# Substitutions in a nanobody against a PD(D/E)XK endonuclease domain-containing protein

Target, a PD(D/E)XK endonuclease domain-containing protein: MAHLKETIGKYSELIARAALMASGWQAVSKAETEESFDISARDPGTGEWKTFQVKTIRDRREDRGYLTVEGRKGDGQPYTTDDVDFFIGVLIGEGDFPRVWMFDNRGITDYWGPSDREGKRWVEMDLNFMREDFAENNEAEAV

Starting nanobody (both chains numbered sequentially): EVQLVESGGGVVQPGGSLRLSCVASRIFDDDYGMAWYRQTPGNQRDWLATIFSDGDTYYADSVKGRFTVSRDNAKNTVYLQMNSLRPEDTALYYCRDMDDDYWGQGTLVTVSS

Here is the predicted structure of the unmutated complex.
């Protein structure tokens, strides 16, 4: 019973790292020491290192019309913009595979995403390597 | 940041109606929701209703059928139409931008004879 919540959290972190890798982020690393973030990675376009906090999404679509992420630390305070750059929200139990979104940490306590529509704030991440991307890499490797 | 100003509160008899207004300082984003809450002394704020930019609405069970939330994007305003008011609806009413932790000062509704 007590281990299920911990297992779901660890699962969500694994999924988040997979999504970052599939999106081309570099040096995707789990924080091994006690930090305000779970993951660090380097943006392949800018070379900047960024930090990420992983959250399991609460599904309030049926009663309130939105998905929600609680942006609080263990002491109840919000993550400041200095604590972490982004959140990665993981929705478990949605069809065959989890769904994943990335969004900015804005220093607020509650984040909510549109139900099934894309919004400017929550960017859905693909867990899958696209076949085209894989074929291109294989061609480059074969040459 | 959004500045929010609630208005339209007042004193009304049981069974009466009021329409509250919430004017925002910035144009509403189509992807965001606006919500109404209320608070009685010594209690937490209770969520009442949400309206999204696409017009979808959601209500707490305690107000379904009696309260209606609506929006006028041209005026950057969200409304709460309250019908069949009861003494237990007496509270300070707040609107909230669901993307931010900012609240207005609230508007007081008193339902009493």
């Amino acid at each position: 019973m007590a281990h299920l919540k911990e297992t779901i959290g660890k699962y969500s972190e694994l999924i988040a790292r997979a999504a970052l890798m599939a999106s081309g982020w570099q040096a995707v690393s789990k924080a091994e020491t006690e930090e305000s973030f779970d993951i660090s990675a380097r943006d392949p376009g800018t070379g900047e290192w960024k930090t990420f906090q992983v959250k399991t999404i609460r599904d309030r679509r049926e009663d309130r019309g939105y998905l929600t992420v609680e942006g609080r630390k263990g002491d109840g305070q919000p993550y400041t913009t200095d604590d972490v750059d982004f959140f990665i929200g993981v929705l478990i139990g949605e069809g065959d595979f989890p769904r994943v979104w990335m969004f900015d940490n804005r220093g607020i306590t509650d984040y909510w995403g549109p139900s099934d529509r894309e919004g400017k704030r929550w960017v859905e991440m693909d867990l899958n390597f696209m076949r085209e991307d894989f074929a291109e890499n294989n061609e480059a490797e074969a040459v | 940041e959004v500045q929010l100003v609630e208005s339209g509160g007042g004193v009304v008899q049981p069974g009466g109606s009021l329409r509250l207004s919430c004017v925002a300082s910035r144009i509403f984003d189509d992807d965001y929701g606006m919500a109404w809450y209320r608070q009685t002394p010594g209690n937490q704020r209770d969520w009442l209703a949400t309206i999204f930019s696409d017009g979808d609405t959601y209500y707490a069970d305690s107000v379904k059928g009696r309260f209606t939330v609506s929006r006028d994007n041209a005026k950057n305003t969200v409304y709460l139409q309250m019908n069949s008011l009861r003494p237990e609806d007496t509270a300070l009413y707040y609107c909230r931008d669901m993307d931010d932790d900012y609240w207005g000062q609230g508007t007081l509704v008193t339902v009493s004879s």

All structures and binding effects below were computed predictions, not measurements.

## F28L and Y58N

The starting nanobody served as the reference. Its Phe28 (CDR1) had no steady target contact, while Tyr58 (CDR2) lay against target Arg64 and Gly65. Relative to the reference, F28L with Y58N was predicted to make a far poorer binder. No reliable complex emerged, leaving the cause unclear.

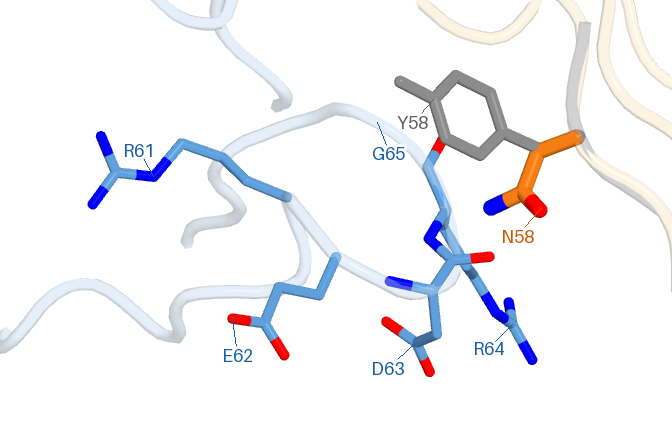
Y58N (old side chain gray, new orange) is overlaid on the reference pose near target Arg64 and Gly65 (blue). Dashes in these pictures mark polar contacts in a single prediction; the text follows the consensus of the predictions, so the two can differ.

## Y58N and M98L

Y58N was next paired with a substitution at binder Met98 (CDR3), which touched target Tyr66 and Trp112 and hydrogen-bonded to the latter through the backbone. The predicted result was much poorer binding. Again no placement was trustworthy, and neither substitution could be singled out.

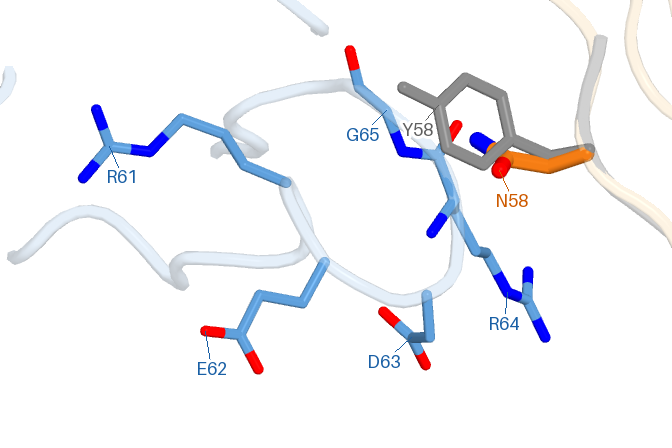
Y58N is overlaid on the reference pose beside target Arg61 through Gly65.

## G33R, F52L, Y58L and D99S

Binder Gly33 had no regular partner, Phe52 and Tyr58 covered target residues 64–66, and Asp99 formed salt bridges with target Arg106 and Arg121. For predicted binding, these substitutions were very harmful. The pose was uncertain, but removing two rings and an acid may have cost both packing and charge pairing.

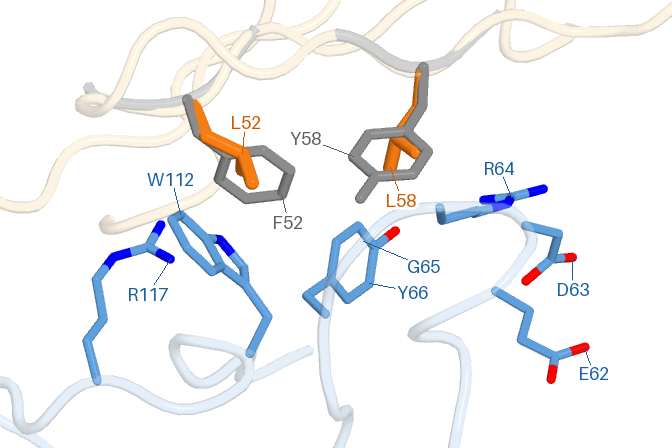
Y58L and F52L are overlaid on the reference pose near target Arg64, Gly65 and Tyr66.

## G33A, F52P, Y58F and M98L

This mutant altered the binder's noncontacting Gly33, together with Phe52, Tyr58 and Met98, which lined target residues 64–66. Modelled binding was diminished. Binder Ala33 and Thr50 gained contact with target Tyr66, and Phe58 spanned target Glu62 through Gly65. However, binder Pro52 only grazed Tyr66 and Leu98 lost it, so the gains apparently did not compensate.

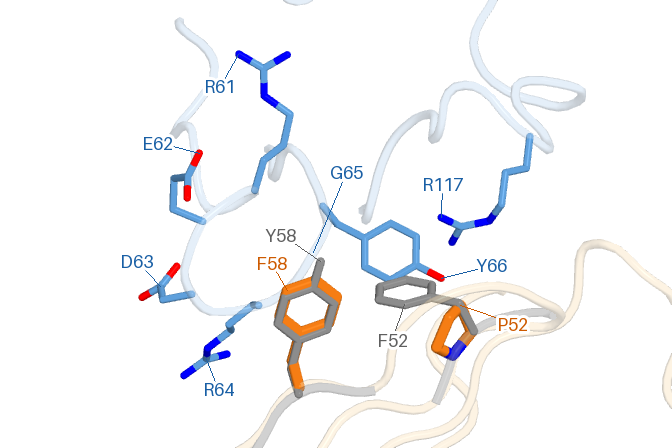
Y58F and F52P are shown with target Arg61 through Tyr66 and Arg117.

## D31Y and D101W

Binder Asp31 brushed target Glu118 and Lys120. Binder Asp101 touched target Ile108 and hydrogen-bonded to Thr109, though close to the like-charged Asp110. Relative to the reference, the two aromatic substitutions seemed to disfavor complex formation in the model. No dependable pose resulted; tryptophan may have been too bulky and could not accept hydrogen bonds as a carboxylate does.

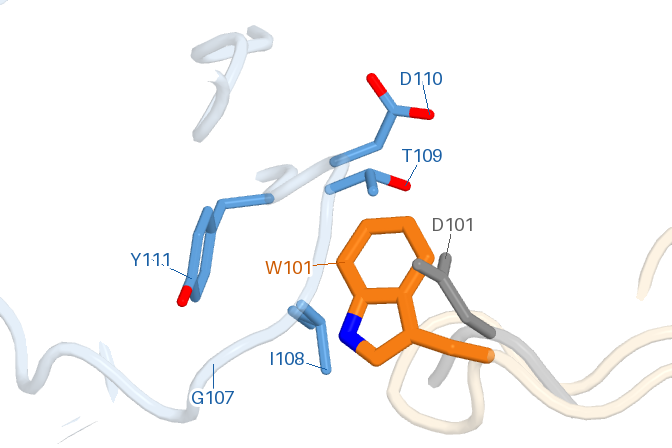
D101W is overlaid on the reference pose beside target Gly107 through Tyr111.

## D29E, Y32F, D54N and Y58N

In the binder, Asp29 made no steady contact, Tyr32 rested on target Trp112, Asp54 paired with target Arg117, and Tyr58 lay on target Arg64 and Gly65. In predicted binding, this mutant was improved, and it became the reference.

Binder Phe32 reached target Tyr66, Trp112, Gly113 and Ser115, perhaps settling more fully on this partly aromatic patch without a hydroxyl. Binder Asp101 gained contact with target Trp112 and a hydrogen bond to the Asp110 backbone. Binder Glu29 and Asn54 had no partners, and Asn58 kept only target Arg64. Thus the Asp54 salt bridge and Tyr58 ring were dispensable here, although no single substitution could take the credit.

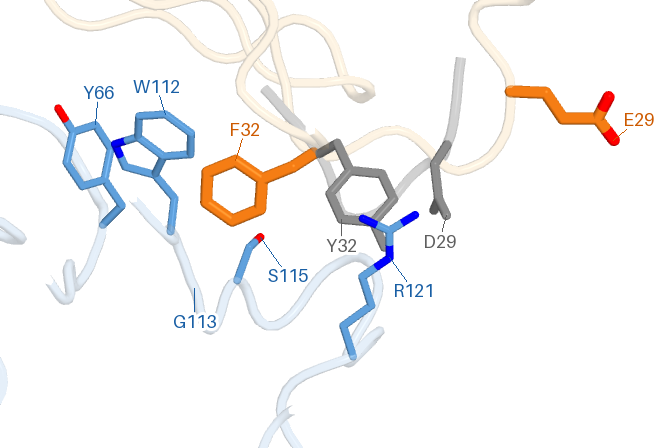
Y32F and D29E are shown with target Tyr66, Trp112, Gly113, Ser115 and Arg121.

## F32I, F52L, S53R and N58F

Binder Phe32 and Phe52 both touched target Tyr66, Ser53 had no partner, and Asn58 met target Arg64. Relative to the reference, this mutant was expected to be a poorer binder. Binder Phe58 spread over target residues 62–65 and Arg53 found nothing, while Ile32 and Leu52 both lost target Tyr66. Flat rings probably covered that tyrosine better than branched chains.

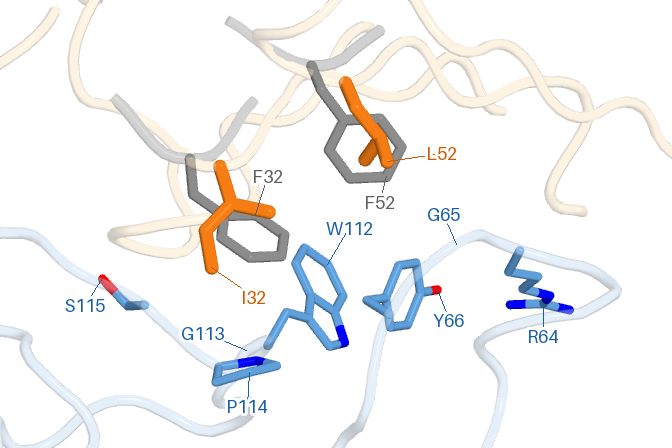
F32I and F52L are shown near target Gly65, Tyr66, Trp112 and Ser115.

## F28L, F32Y, T57K and M98L

Binder Phe28 and Thr57 lacked steady contacts, whereas Phe32 and Met98 shared target Tyr66 and Trp112. The computed verdict was much poorer binding. Binder Leu28 and Lys57 remained unengaged, Tyr32 lost target Ser115, and Leu98 again lost target Tyr66. Methionine's longer, flexible chain may have bridged the two target rings better, though these small losses did not fully explain the drop.

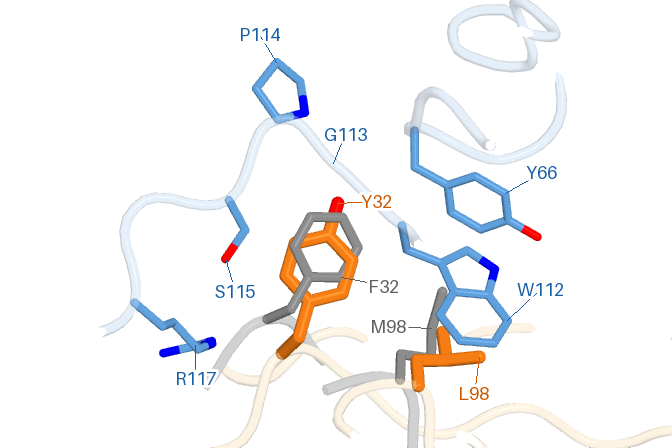
F32Y and M98L are shown with target Tyr66, Trp112 through Ser115, and Arg117.

## D56S and R96V

Binder Asp56 had no steady partner, while Arg96 formed a salt bridge with target Asp110 and touched Trp112. For predicted binding, the pair was beneficial, and this mutant became the reference.

Binder Val96 kept the contact with target Trp112, and Ser56 made none. Binder Asn58 gained a hydrogen bond to the target Arg64 backbone, while Asp101 lost one to target Thr109 but now lay against Asp110. A compact nonpolar residue may have suited the tryptophan and left room for Asp101, although D56S could also have contributed.

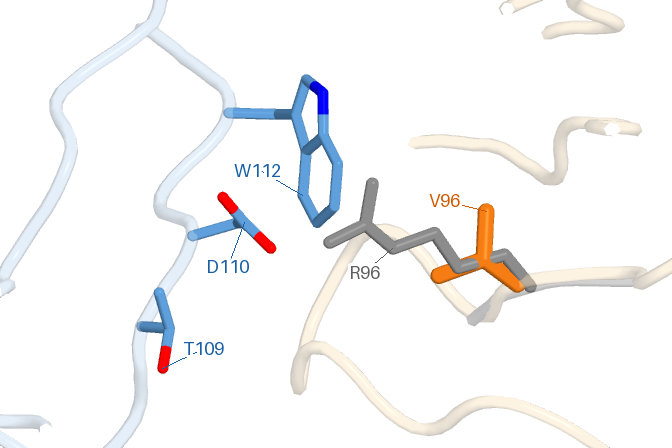
R96V is shown with target Thr109, Asp110 and Trp112.

## D30N, T50S, F52I and D100R

Binder Asp30 made a backbone hydrogen bond with target Arg117, Thr50 and Phe52 touched target Tyr66, and Asp100 paired with target Arg106 and Lys120. Computed binding was greatly diminished by these substitutions. No credible pose was found, but an arginine facing two positive residues would plausibly be repelled.

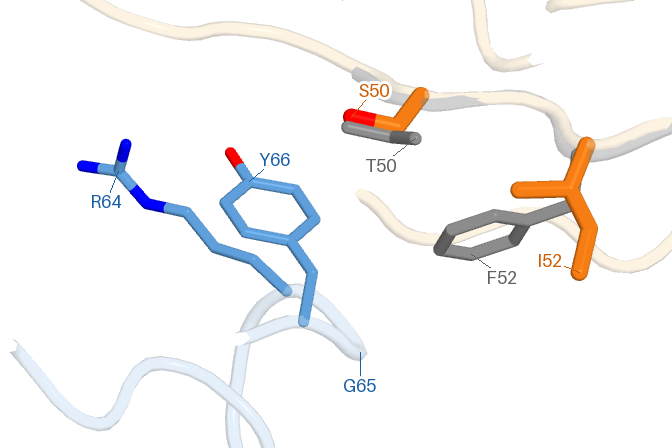
F52I and T50S are overlaid on the reference pose near target Arg64, Gly65 and Tyr66.

## D31E, T50D, F52W and D100E

Binder Asp31 grazed target Arg117, Thr50 and Phe52 met target Tyr66, and Asp100 held its salt bridges. Against the reference, this mutant was predicted to strongly disfavor complex formation. Its placement was unreliable. Extra charge and bulk beside target Tyr66, or lengthened acids, might have spoiled the fit.

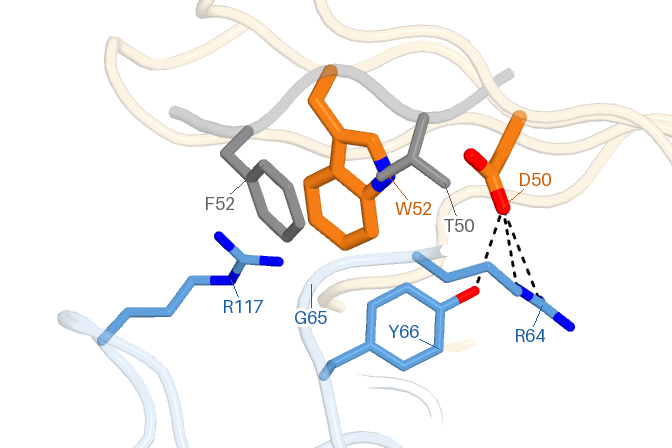
F52W and T50D are shown with target Arg64, Gly65, Tyr66 and Arg117.

## F32Y, S56D, N58Y and V96R

These substitutions restored four starting residues. Binder Phe32 and Val96 had touched target Trp112, Asn58 had bonded to the target Arg64 backbone, and Ser56 had been free. In predicted binding, the mutant was severely impaired.

Binder Arg96 regained its salt bridge with target Asp110, but Tyr32 left the aromatic patch for target Arg117, Tyr58 lacked the hydrogen bond, and Asp101 lost its hold on target Asp110 and Trp112. One salt bridge apparently could not replace that fit.

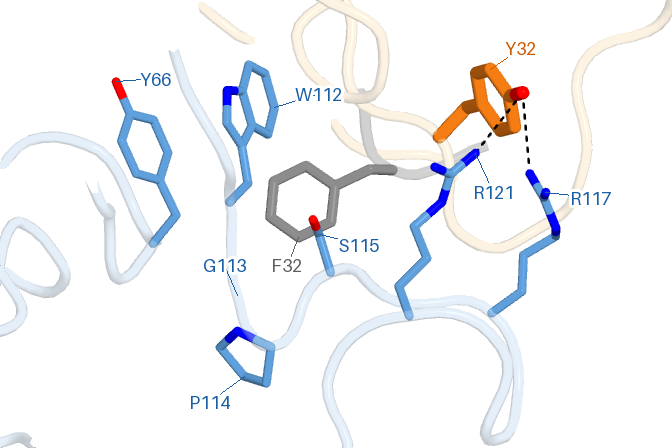
F32Y is shown with target Tyr66, Trp112 through Ser115, Arg117 and Arg121.

## T50I, F52H, M98W and D101L

Binder Thr50, Phe52 and Met98 surrounded target Tyr66, and Asp101 bonded to the backbone of target Thr109 and Asp110. Relative to the reference, these substitutions made a far poorer predicted binder. No convincing complex formed. Crowding around target Tyr66 and loss of the binder's carboxylate were both possible causes.

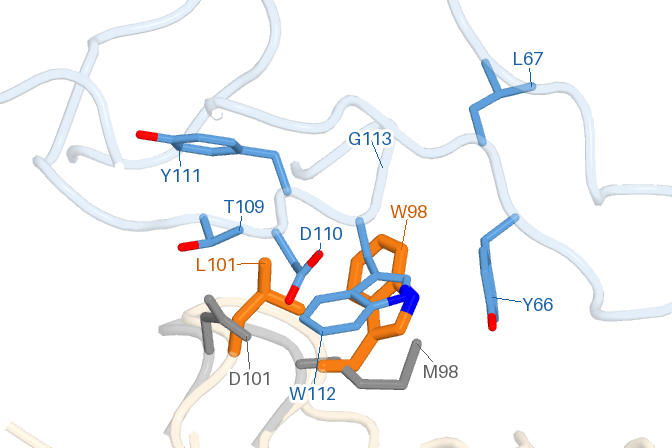
D101L and M98W are overlaid on the reference pose near target Tyr66 and Thr109 through Gly113.

## N58S and D100L

Binder Asn58 touched target Asp63 and bonded to Arg64, while Asp100 paired with target Arg106 and Lys120. The prediction was much poorer binding. The pose was unresolved, but serine might have fallen short of the target backbone, and leucine could form no salt bridges.

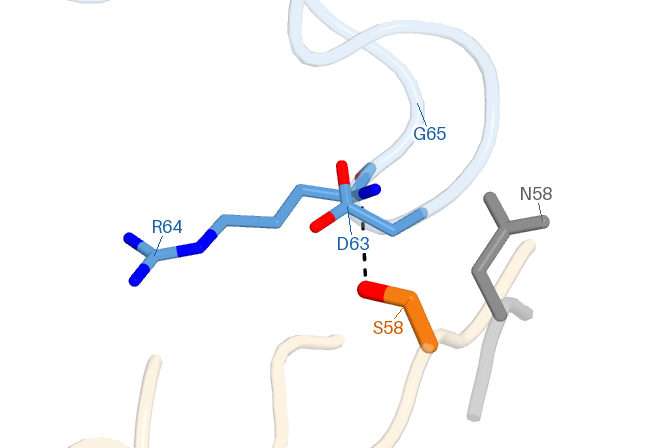
N58S is shown with target Asp63, Arg64 and Gly65.

## F32R and D99E

Binder Phe32 covered the target's aromatic patch, and Asp99 formed a salt bridge with target Arg117 and a backbone hydrogen bond with Arg106. For modelled binding, the pair was very harmful. No reliable pose emerged; arginine may have packed badly, or glutamate overreached.

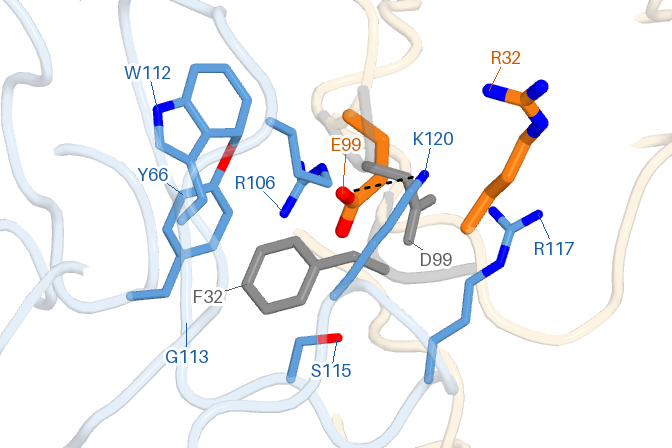
D99E and F32R are shown near target Tyr66, Arg106, Trp112 and Arg117.

## D30S and D31N

Binder Asp30 made a backbone hydrogen bond with target Arg117, which Asp31 only brushed. Predicted binding was sharply diminished by neutralizing both. The new residues merely grazed that arginine, while binder Asn58 lost its hydrogen bond and Asp100 its salt bridge to target Arg106. The two acids may have helped orient the binder toward this positive region.

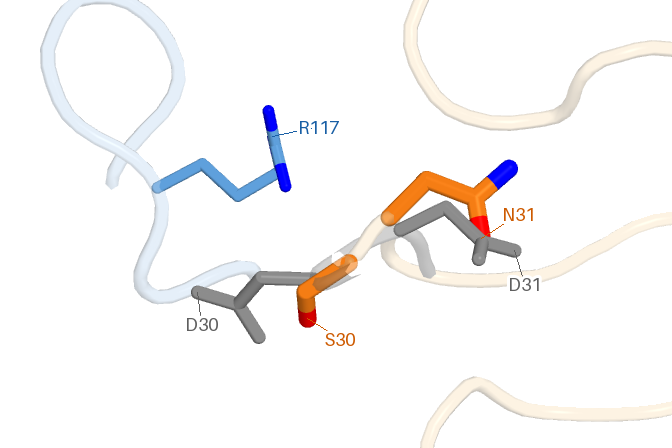
D30S and D31N are shown with target Arg117.

## F32Y, N54H, S56R and M98L

Binder Phe32 and Met98 both met target Tyr66 and Trp112, while Asn54 and Ser56 had no steady partners. Compared with the reference, this mutant seemed to strongly disfavor complex formation in the model. It gave no dependable pose, but the outcome echoed the earlier mutant combining F32Y and M98L.

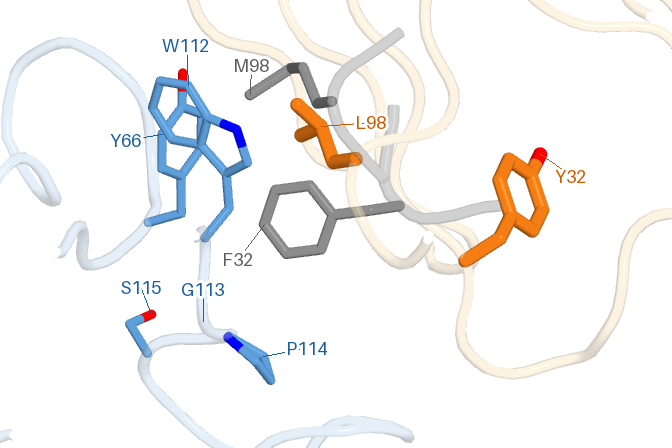
F32Y and M98L are shown with target Tyr66 and Trp112 through Ser115.

## What the predictions favored

The best design carried D29E, Y32F, D54N, D56S, Y58N and R96V. It was predicted to bind far better than the starting nanobody, with moderate confidence in its interface.

Final nanobody: EVQLVESGGGVVQPGGSLRLSCVASRIFEDDFGMAWYRQTPGNQRDWLATIFSNGSTNYADSVKGRFTVSRDNAKNTVYLQMNSLRPEDTALYYCVDMDDDYWGQGTLVTVSS

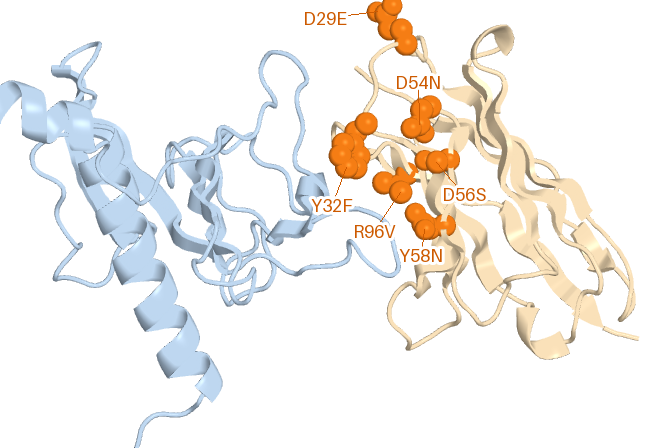
The final complex shows the target in pale blue, the binder in pale orange and the substituted side chains as orange spheres.

Because substitutions came in groups, preferences at single positions remained inferences. Around target Tyr66 and Trp112, the predictions favored close, largely nonpolar packing from binder Phe32, Thr50, Phe52, Val96 and Met98. At target Arg64, they favored binder Trp47 for packing and Asn58 for a backbone hydrogen bond. They also favored short acids: binder Asp30, Asp99 and Asp100 facing target Arg106, Arg117 and Lys120, and Asp101 along the backbone of target Thr109 and Asp110.

The predictions argued against replacing binder Phe32, Phe52 or Met98, even conservatively, and against neutralizing, reversing or lengthening those acids. Salt bridges from binder positions 54 and 96 appeared expendable.